# Mutating a minibinder against a PA2169 family four-helix-bundle protein

A tryptophan, flanked by leucine, isoleucine and phenylalanine side chains, marks the binding site on this PA2169 family four-helix-bundle protein from Xanthocytophaga. Beside that hydrophobic patch lie a short loop and a stretch of charged residues. The starting binder, 67 residues long, laid two helices across the site.

Target sequence: MSASEKSISILNDVIEILNDRIEGYERAMKDVEFEDVDLKAMFANLIHESRGFRNDLIQEVTTLGGEPERGTTATGQIHKAWMDLKAAFTGKDRESILSSCEFGDKAAIKAYDDALEDNVSASLRETLLRQRDSIQRTHDTISQYLRSSQAAY

Starting binder: MSEEEERKIRRFERRLQFEFPRFERRSRRNRGRGSRSRRRERRENELALEYMEEFREFQERLEERFQ

The two are predicted to dock like this:
């Protein structure tokens, strides 16, 4: 596999994870109650950010002559089914939504770490690290919100 | 717990089994696959196991709420 083909494959794995993330947070935003304005604002920002991250990687894939990934992972499909199951039993409360987001963020971070274990250009590595660090900060914030939601009761 | 709720639980379990086929069989059929591909499979299997643990804890909490 050529260096370009390997880079396209790595980038497309991450694009697929970003597709998962966008769909997961779109579902979370749809499920959150109107009164939870803090979560709505945060989820809107995260969706916008993830689309930007995805666009950056799509541009690189296109520059390398590849076809950008349009699908989602098996993990993303399980995530959506898990949210459906939880909604059927616990409804769409704040704790349930935050718990799903926390798990989804962990999955995304692990996929970025897997991509970073491969040999990629310094420029691509820097991009992936910046995106990963932003997702890690989100994960920390979601975990903080989840703990605050649990402590209030 | 209702029969409908039990059906939804079983449907989720089947979804896990469908999305994450047995690692053992796939590994034998895909001999010679690169380390990156095996790393991805391991990651996905680990996440499936974490979903199973989250699911078990969820079922325990449901049982407590319906007492």
């Amino acid at each position: 596999m050529s260096a370009s083909e390997k880079s396209i494959s790595i980038l497309n794995d991450v694009i697929e994870i970003l597709n998962d993330r966008i769909e997961g947070y779109e579902r979370a935003m749809k499920d959150v109650e109107f009164e939870d304005v803090d979560l709505k604002a945060m989820f809107a920002n995260l969706i916008h950010e993830s689309r930007g991250f995805r666009n950056d990687l799509i541009q690189e894939v296109t520059t390398l002559g590849g076809e950008p990934e349009r699908g989602t992972t098996a993990t993303g499909q399980i995530h959506k089914a898990w949210m459906d199951l939880k909604a059927a039993f616990t409804g769409k409360d704040r704790e349930s939504i935050l718990s799903s987001c926390e798990f989804g963020d962990k999955a995304a971070i692990k996929a970025y770490d897997d991509a970073l274990e491969d040999n990629v250009s310094a420029s691509l590595r820097e991009t992936l690290l910046r995106q990963r660090d932003s997702i890690q900060r989100t994960h920390d914030t979601i975990s903080q919100y989840l703990r605050s939601s649990q402590a209030a009761y | 717990m209702s029969e409908e709720e039990e059906r939804k639980i079983r449907r989720f379990e089947r979804r896990l089994q469908f999305e994450f086929p047995r690692f053992e069989r796939r590994s034998r059929r895909n001999r010679g696959r690169g380390s990156r591909s095996r790393r991805r499979e391991r990651r996905e299997n680990e996440l499936a196991l974490e979903y199973m643990e989250e699911f078990r804890e969820f079922q325990e909490r449901l049982e407590e709420r319906f007492q």

All structures and binding changes described here were predicted by computation, not observed in experiments. Each design was made from, and compared with, the best sequence up to that point, called the parent sequence. All mutations were in the binder.

## Ile9→Leu

Ile9, in the binder's first helix, packed against target Phe89. The leucine version was a better predicted binder and became the parent sequence. Leu9 kept Phe89 and also reached target Leu85, probably because branching farther from the backbone suited this hydrophobic patch.

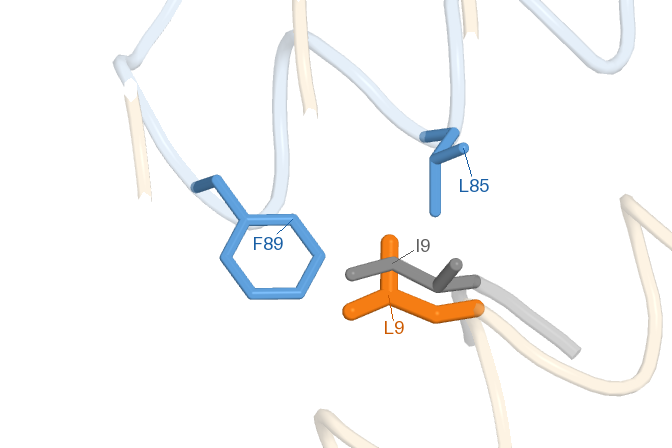
Ile9→Leu beside target Leu85 and Phe89, with the old side chain in gray, the new one in orange and target residues in blue. These views use one predicted model apiece and draw its polar contacts as dashes; the text follows the consensus of the predictions, so the two can differ.

## Met52→Gln

Met52, in the second helix, made no consistent contact with the target. Predicted binding was essentially unchanged, and the parent sequence stayed. Gln52 also lay clear of the target, so its polarity apparently mattered little.

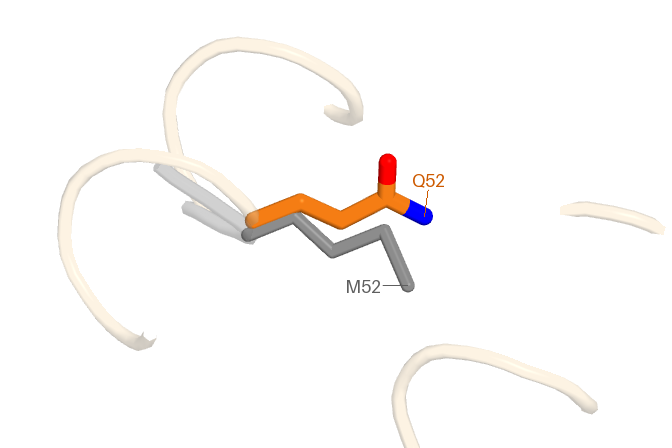
Met52→Gln, with no target residue near enough to draw.

## Tyr51→Trp + Glu54→Ile

Tyr51 lay against target Ile78, His79, Trp82 and Phe103 and hydrogen-bonded to His79. Glu54, a turn along, touched Phe103 and hydrogen-bonded to Trp82. Predicted binding was sharply reduced, and the pair was discarded. The binder could not be placed reliably, leaving no contacts to interpret. Tryptophan may have been too bulky, but losing the polar side chain at 54 could also have mattered.

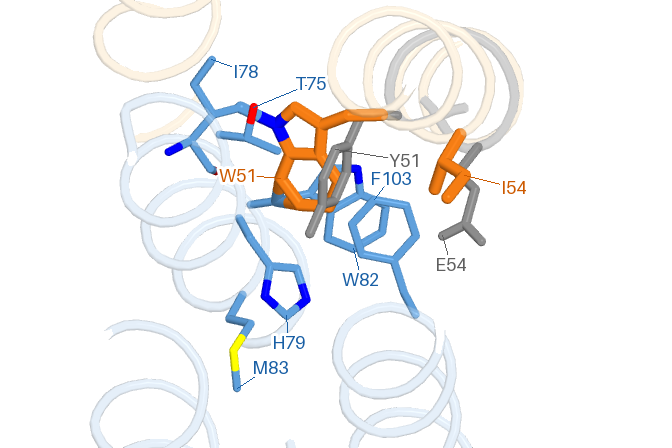
Tyr51→Trp + Glu54→Ile with target Thr75, Ile78, His79, Trp82, Met83 and Phe103.

## Lys8→Val + Glu54→Phe

Lys8 grazed target Leu85 and Ala88, while Glu54 sat against Trp82 and Phe103. This design was a poorer predicted binder and was dropped. Val8 packed against target Asp84, Leu85 and Ala88. Phe54 kept both aromatic neighbours but could not hydrogen-bond to Trp82. The added hydrophobic surface may not have made up for that bond, though the two mutations were not separated.

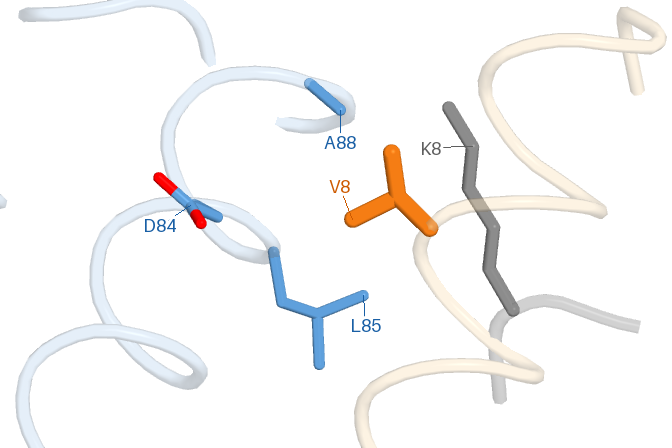
Lys8→Val near target Asp84, Leu85 and Ala88.

## Glu5→Asp + Arg36→His + Tyr51→Leu

Glu5 touched target Phe89. Arg36, in the second helix, met target Ser9, Ile10 and Asp118 and formed a salt bridge with Asp13. Tyr51 sat among Ile78, His79, Trp82 and Phe103. Predicted binding improved, and all three mutations were carried forward.

Asp5 still touched Phe89, and His36 hydrogen-bonded to both Asp13 and Asp118. Leu51 kept Ile78, His79 and Phe103 while giving up Trp82 and the His79 hydrogen bond, so that bond appeared dispensable. Histidine's fit between the aspartates may have helped, but the gain belonged to the set.

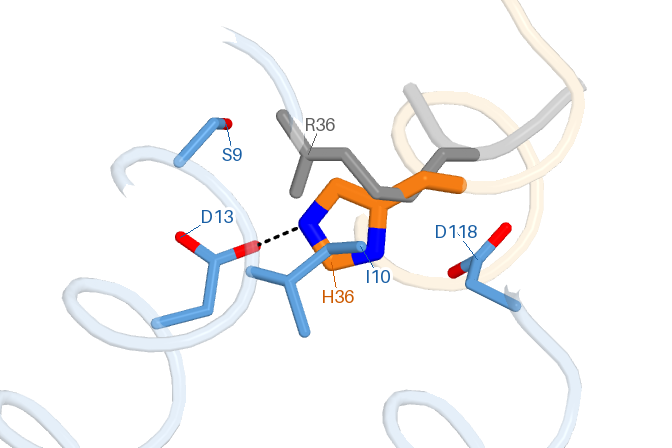
Arg36→His among target Ser9, Ile10, Asp13 and Asp118.

## Phe20→Leu + Phe23→Leu + Glu54→Arg

In the first helix, Phe20 had no persistent target contact, and Phe23 rested on target Ala74, Thr75 and Ile78. Glu54 hydrogen-bonded to Trp82. The result was a better predicted binder and the new parent sequence.

Leu20 stayed clear, and Leu23 only brushed Ala74 and Thr75. Arg54 traded Trp82 for a salt bridge with target Glu102, a hydrogen bond to the Ser99 backbone and packing against Phe103. These plausibly outweighed the nearby positive charge of target Lys106. Binder Glu44 also gained a hydrogen bond to the Ala74 backbone, so arginine could not take sole credit.

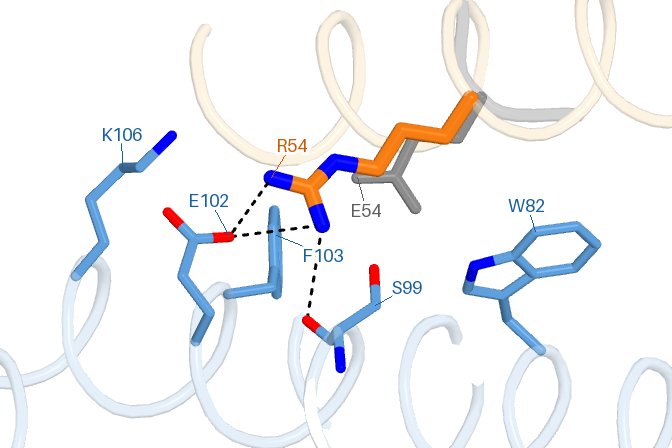
Glu54→Arg with target Trp82, Ser99, Glu102, Phe103 and Lys106.

## Arg15→Asn + Glu19→Thr

Arg15 lightly touched target Gln77, Ile78 and Ala81, and Glu19 leaned on Ile78. Predicted binding was reduced, so neither mutation was kept. Thr19 still met Ile78, but Asn15 fell short of the target, and binder Glu44 lost its bond to Ala74. Shorter side chains may have covered this edge less well.

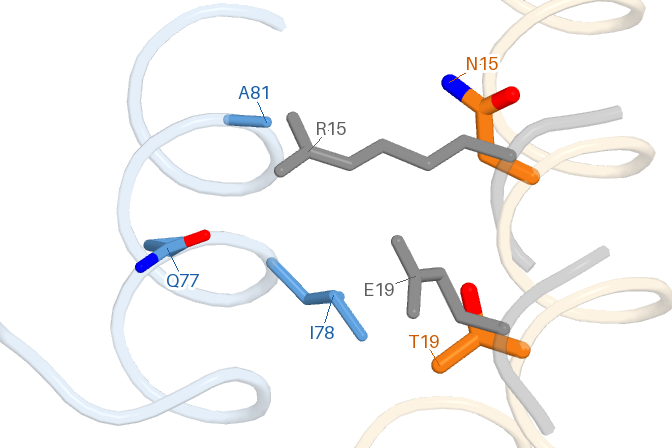
Arg15→Asn + Glu19→Thr near target Gln77, Ile78 and Ala81.

## Leu47→Ile + Phe55→Leu

Leu47 packed against target Thr75, Phe103, Ala107 and Lys110, and Phe55 against Trp82 and Leu85. This was a much poorer predicted binder, and the parent sequence stood. Ile47 no longer reached Lys110, and Leu55 lost Leu85. Both remained hydrophobic, suggesting that shape and reach mattered at one or both positions.

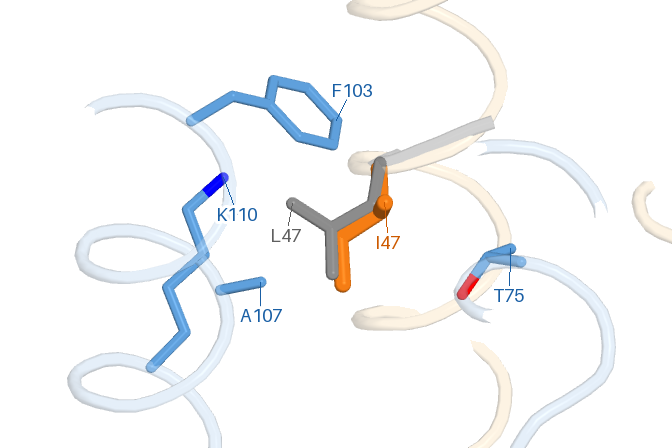
Leu47→Ile beside target Thr75, Phe103, Ala107 and Lys110.

## Leu16→Arg + Glu19→Asn + Glu44→Leu

Leu16 skimmed target Ile78, and Glu19 packed against it. Glu44, in the second helix, lay on the target's Thr73 and hydrogen-bonded to Thr75 and the backbone of Ala74 and Thr75. Predicted binding was greatly reduced, and the design was set aside. Arg16 and Asn19 both lost touch with the target. Leu44 kept the Thr73 packing and a bond through its own backbone, but its side chain could accept no hydrogen bonds, a likely part of the cost.

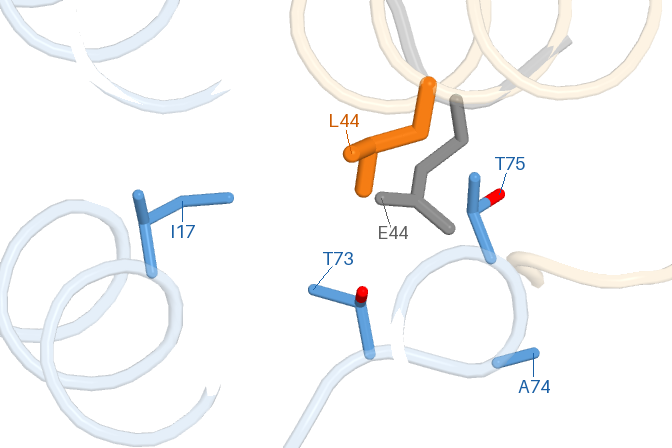
Glu44→Leu near target Ile17, Thr73, Ala74 and Thr75.

## Glu50→Tyr

Glu50 packed against target Phe103 and formed a salt bridge with Lys106. This one mutation gave a far poorer predicted binder and was rejected. Tyr50 kept Phe103 but lost the salt bridge, and neighbouring binder Arg54 lost its bonds to Ser99 and Glu102. The negative charge may have both engaged Lys106 and steadied the arginine beside it.

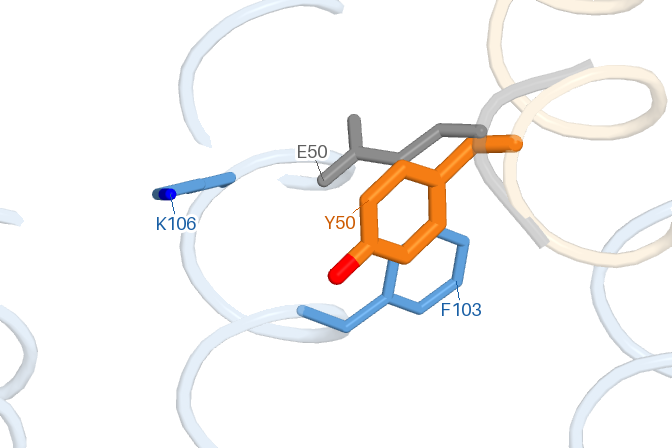
Glu50→Tyr beside target Phe103 and Lys106.

## Leu16→Phe + Glu19→Ser

Both original residues met target Ile78, Leu16 only faintly. Predicted binding was reduced, and the pair was not retained. Phe16 packed more fully against Ile78 as Ser19 drew back, and binder Glu44 again lost its bond to Ala74. Every design that shortened residue 19 had fared worse, though always with other mutations present.

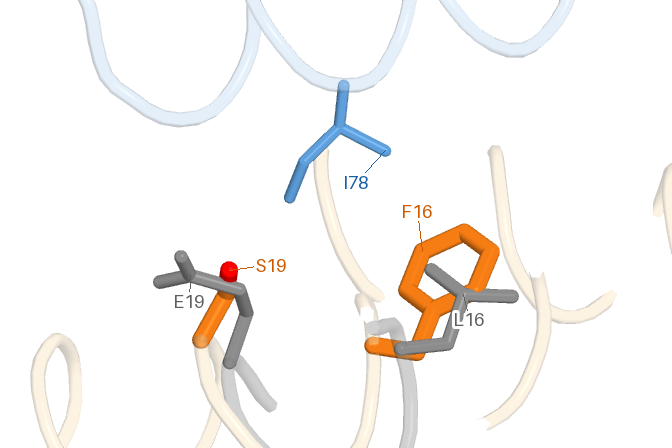
Leu16→Phe + Glu19→Ser next to target Ile78.

## Asn30→Ala + Arg40→Lys

Asn30, in the first helix, lay away from the target, while Arg40 formed salt bridges with target Asp13 and Glu16. The design was a better predicted binder and replaced the parent sequence. Lys40 kept the same bridges and Ala30 made no contact, so the contacts did not explain the gain. Alanine's preference for helices may have contributed.

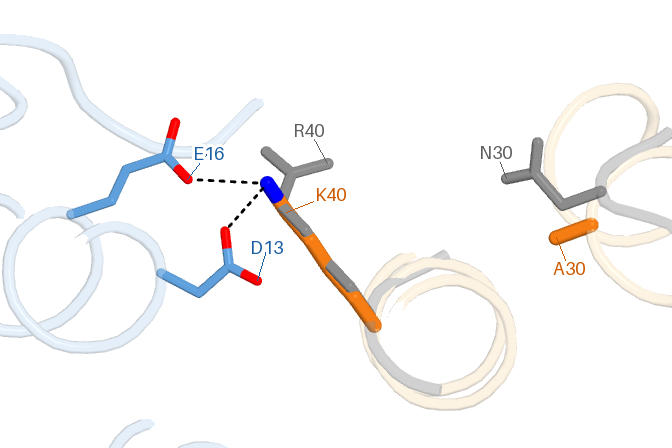
Asn30→Ala + Arg40→Lys, shown with target Asp13 and Glu16.

## Glu3→Ala + Phe12→Met + Phe66→Met

Glu3 and Phe66, near the binder's ends, had no lasting target contacts. Phe12 nestled among target Ile78, Ala81, Trp82 and Leu85. Predicted binding was reduced, and the mutations were dropped. Ala3 and Met66 remained clear, while Met12 lost Ile78. That made position 12 the likeliest cause, although this design could not isolate it.

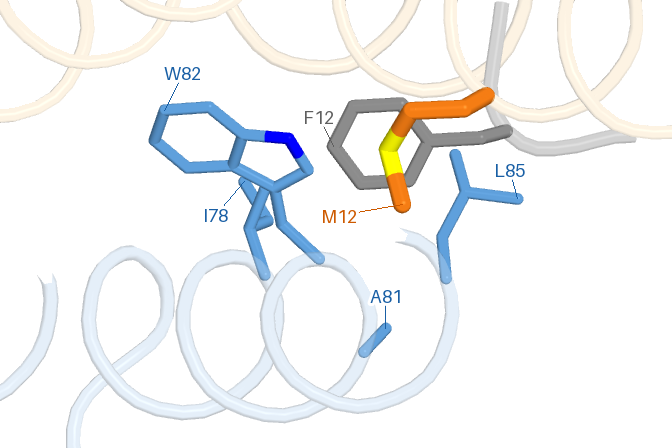
Phe12→Met among target Ile78, Ala81, Trp82 and Leu85.

## Glu44→Asn + Phe55→Ala

Glu44 hydrogen-bonded along target Thr73, Ala74 and Thr75, and Phe55 covered Trp82 and Leu85. The double mutant was a much poorer predicted binder and was discarded. Asn44 retained only the bond from its backbone to Thr75, and Ala55 lost Leu85. Both side chains were probably too short, with the share of each unknown.

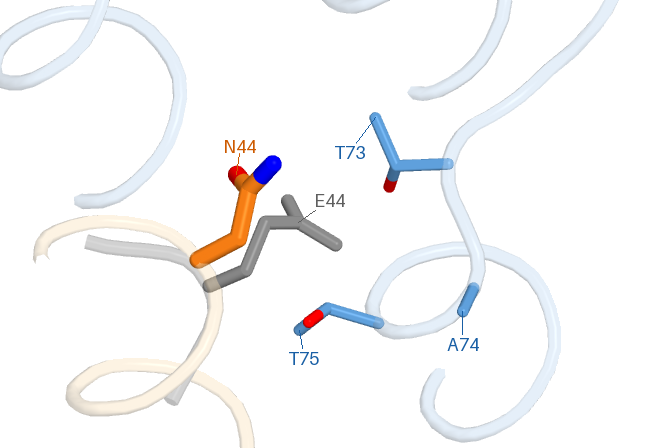
Glu44→Asn beside target Thr73, Ala74 and Thr75.

## Phe55→Tyr

Phe55 rested against target Trp82 and Leu85. With tyrosine, predicted binding was about the same, and the parent sequence was retained. Tyr55 preserved both contacts, unlike leucine or alanine. An aromatic ring seemed to supply the reach, with the hydroxyl adding no evident benefit.

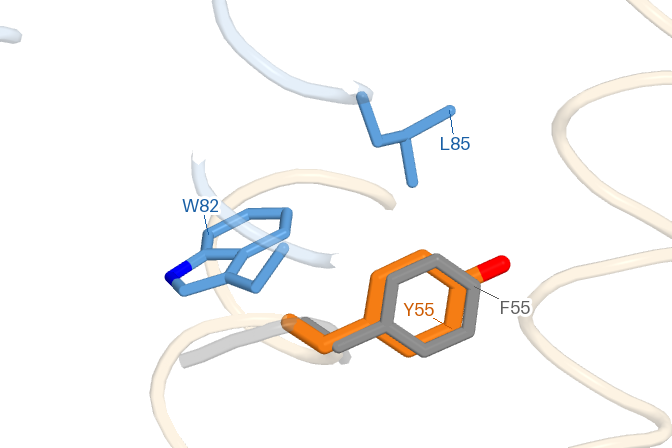
Phe55→Tyr against target Trp82 and Leu85.

## Glu46→Gly + Glu50→Asp + Glu60→Ala

Glu46 and Glu60, in the second helix, had no regular target partners, whereas Glu50 met target Phe103 and Lys106. Predicted binding was effectively unchanged, and the mutations were not adopted. Gly46 and Ala60 made no contacts. Asp50 kept both the packing and the salt bridge, suggesting that charge mattered more than length there.

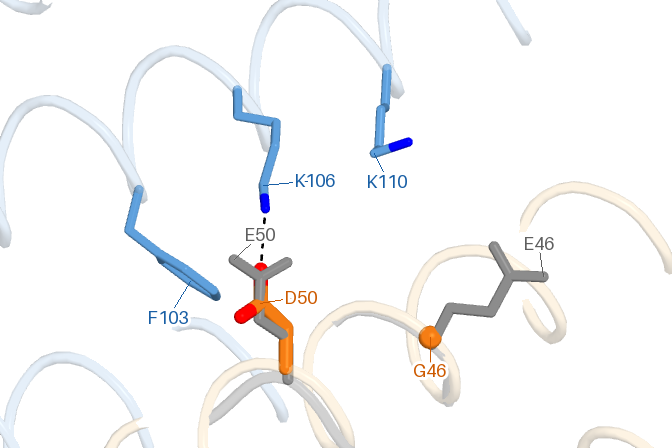
Glu46→Gly + Glu50→Asp near target Phe103, Lys106 and Lys110.

## Phe12→Met + Glu44→Asn

Phe12 occupied the hydrophobic patch around target Trp82, and Glu44 bonded to the target from Thr73 to Thr75. Predicted binding was sharply reduced, leaving the parent sequence in place. Met12 lost Ile78, and Asn44 barely reached Thr75. Two separate anchors appeared to have loosened together.

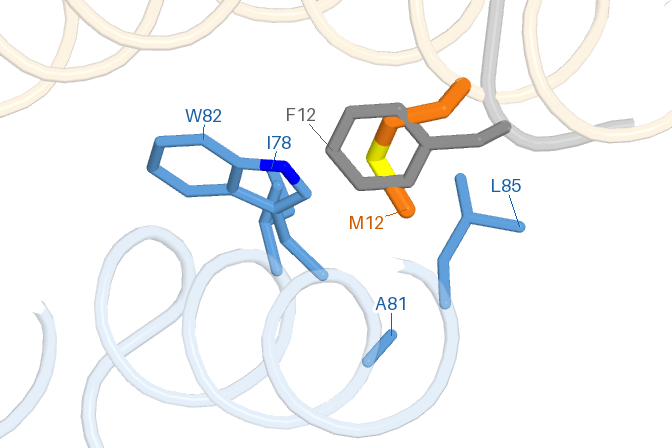
Phe12→Met with target Ile78, Ala81, Trp82 and Leu85.

## Phe12→Met

Here only Phe12 changed, at its seat among target Ile78, Ala81, Trp82 and Leu85. The design was a poorer predicted binder and was not kept. Met12 again lost Ile78, and binder Leu9 lost Leu85, so the broad ring probably filled this patch better than a flexible chain. The drop was smaller than with Glu44→Asn included, indicating that the asparagine carried its own cost.

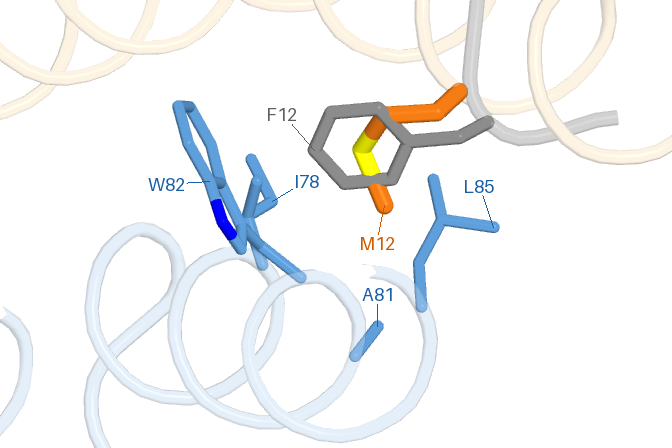
Phe12→Met near target Ile78, Ala81, Trp82 and Leu85.

## Phe12→Met + Glu64→Ile

Phe12 packed against target Ile78, Ala81, Trp82 and Leu85, while Glu64, late in the second helix, lay off the interface. Predicted binding was reduced, and the parent sequence stayed. Ile64 found no partner and apparently did not offset Met12's loss of Ile78.

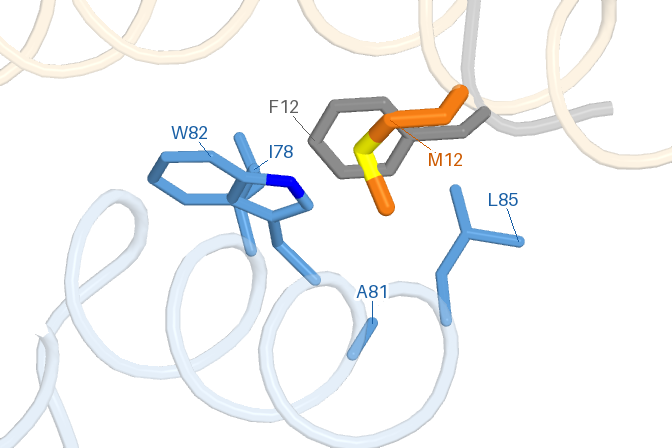
Phe12→Met beside target Ile78, Ala81, Trp82 and Leu85.

## The best design

The best design carried Glu5→Asp + Ile9→Leu + Phe20→Leu + Phe23→Leu + Asn30→Ala + Arg36→His + Arg40→Lys + Tyr51→Leu + Glu54→Arg. It was a far better predicted binder than the starting sequence, with a confidently modelled interface.

Final binder: MSEEDERKLRRFERRLQFELPRLERRSRRARGRGSHSRRKERRENELALELMERFREFQERLEERFQ

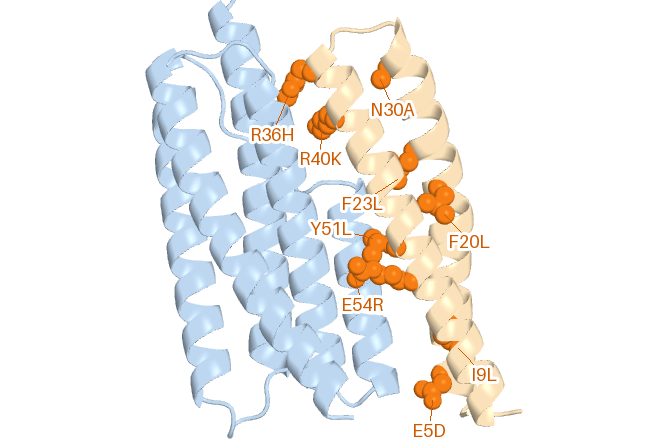
The final complex, with the target in pale blue, the binder in pale orange and side chains that differ from the start as orange spheres.

## What this target wants from a binder

The predictions favored close hydrophobic packing over target Ile78, Trp82, Leu85 and Phe89, with binder leucine at 9, phenylalanine at 12 and phenylalanine or tyrosine at 55. Binder Phe58 and Leu62 also covered this patch but were never varied. Leucines at 47 and 51 served the surface around target Phe103, though both positions were changed only in combinations.

Around that core, the predictions favored matched polar partners: binder glutamate at 44 for target Thr73 to Thr75, and either acidic residue at 50 for Lys106. Improved designs also brought arginine at 54 for target Glu102, histidine at 36 between Asp13 and Asp118, and lysine at 40 for Asp13 and Glu16. Binder Arg39 and Arg43, left untested, paired with target Asp118 and Asp114.

The clearest changes to avoid were methionine at binder position 12, asparagine at 44 and tyrosine at 50. On evidence from combined mutations only, the predictions also disfavored leucine at 44, isoleucine at 47, tryptophan at 51, hydrophobic residues at 54, and smaller side chains at 19 and 55.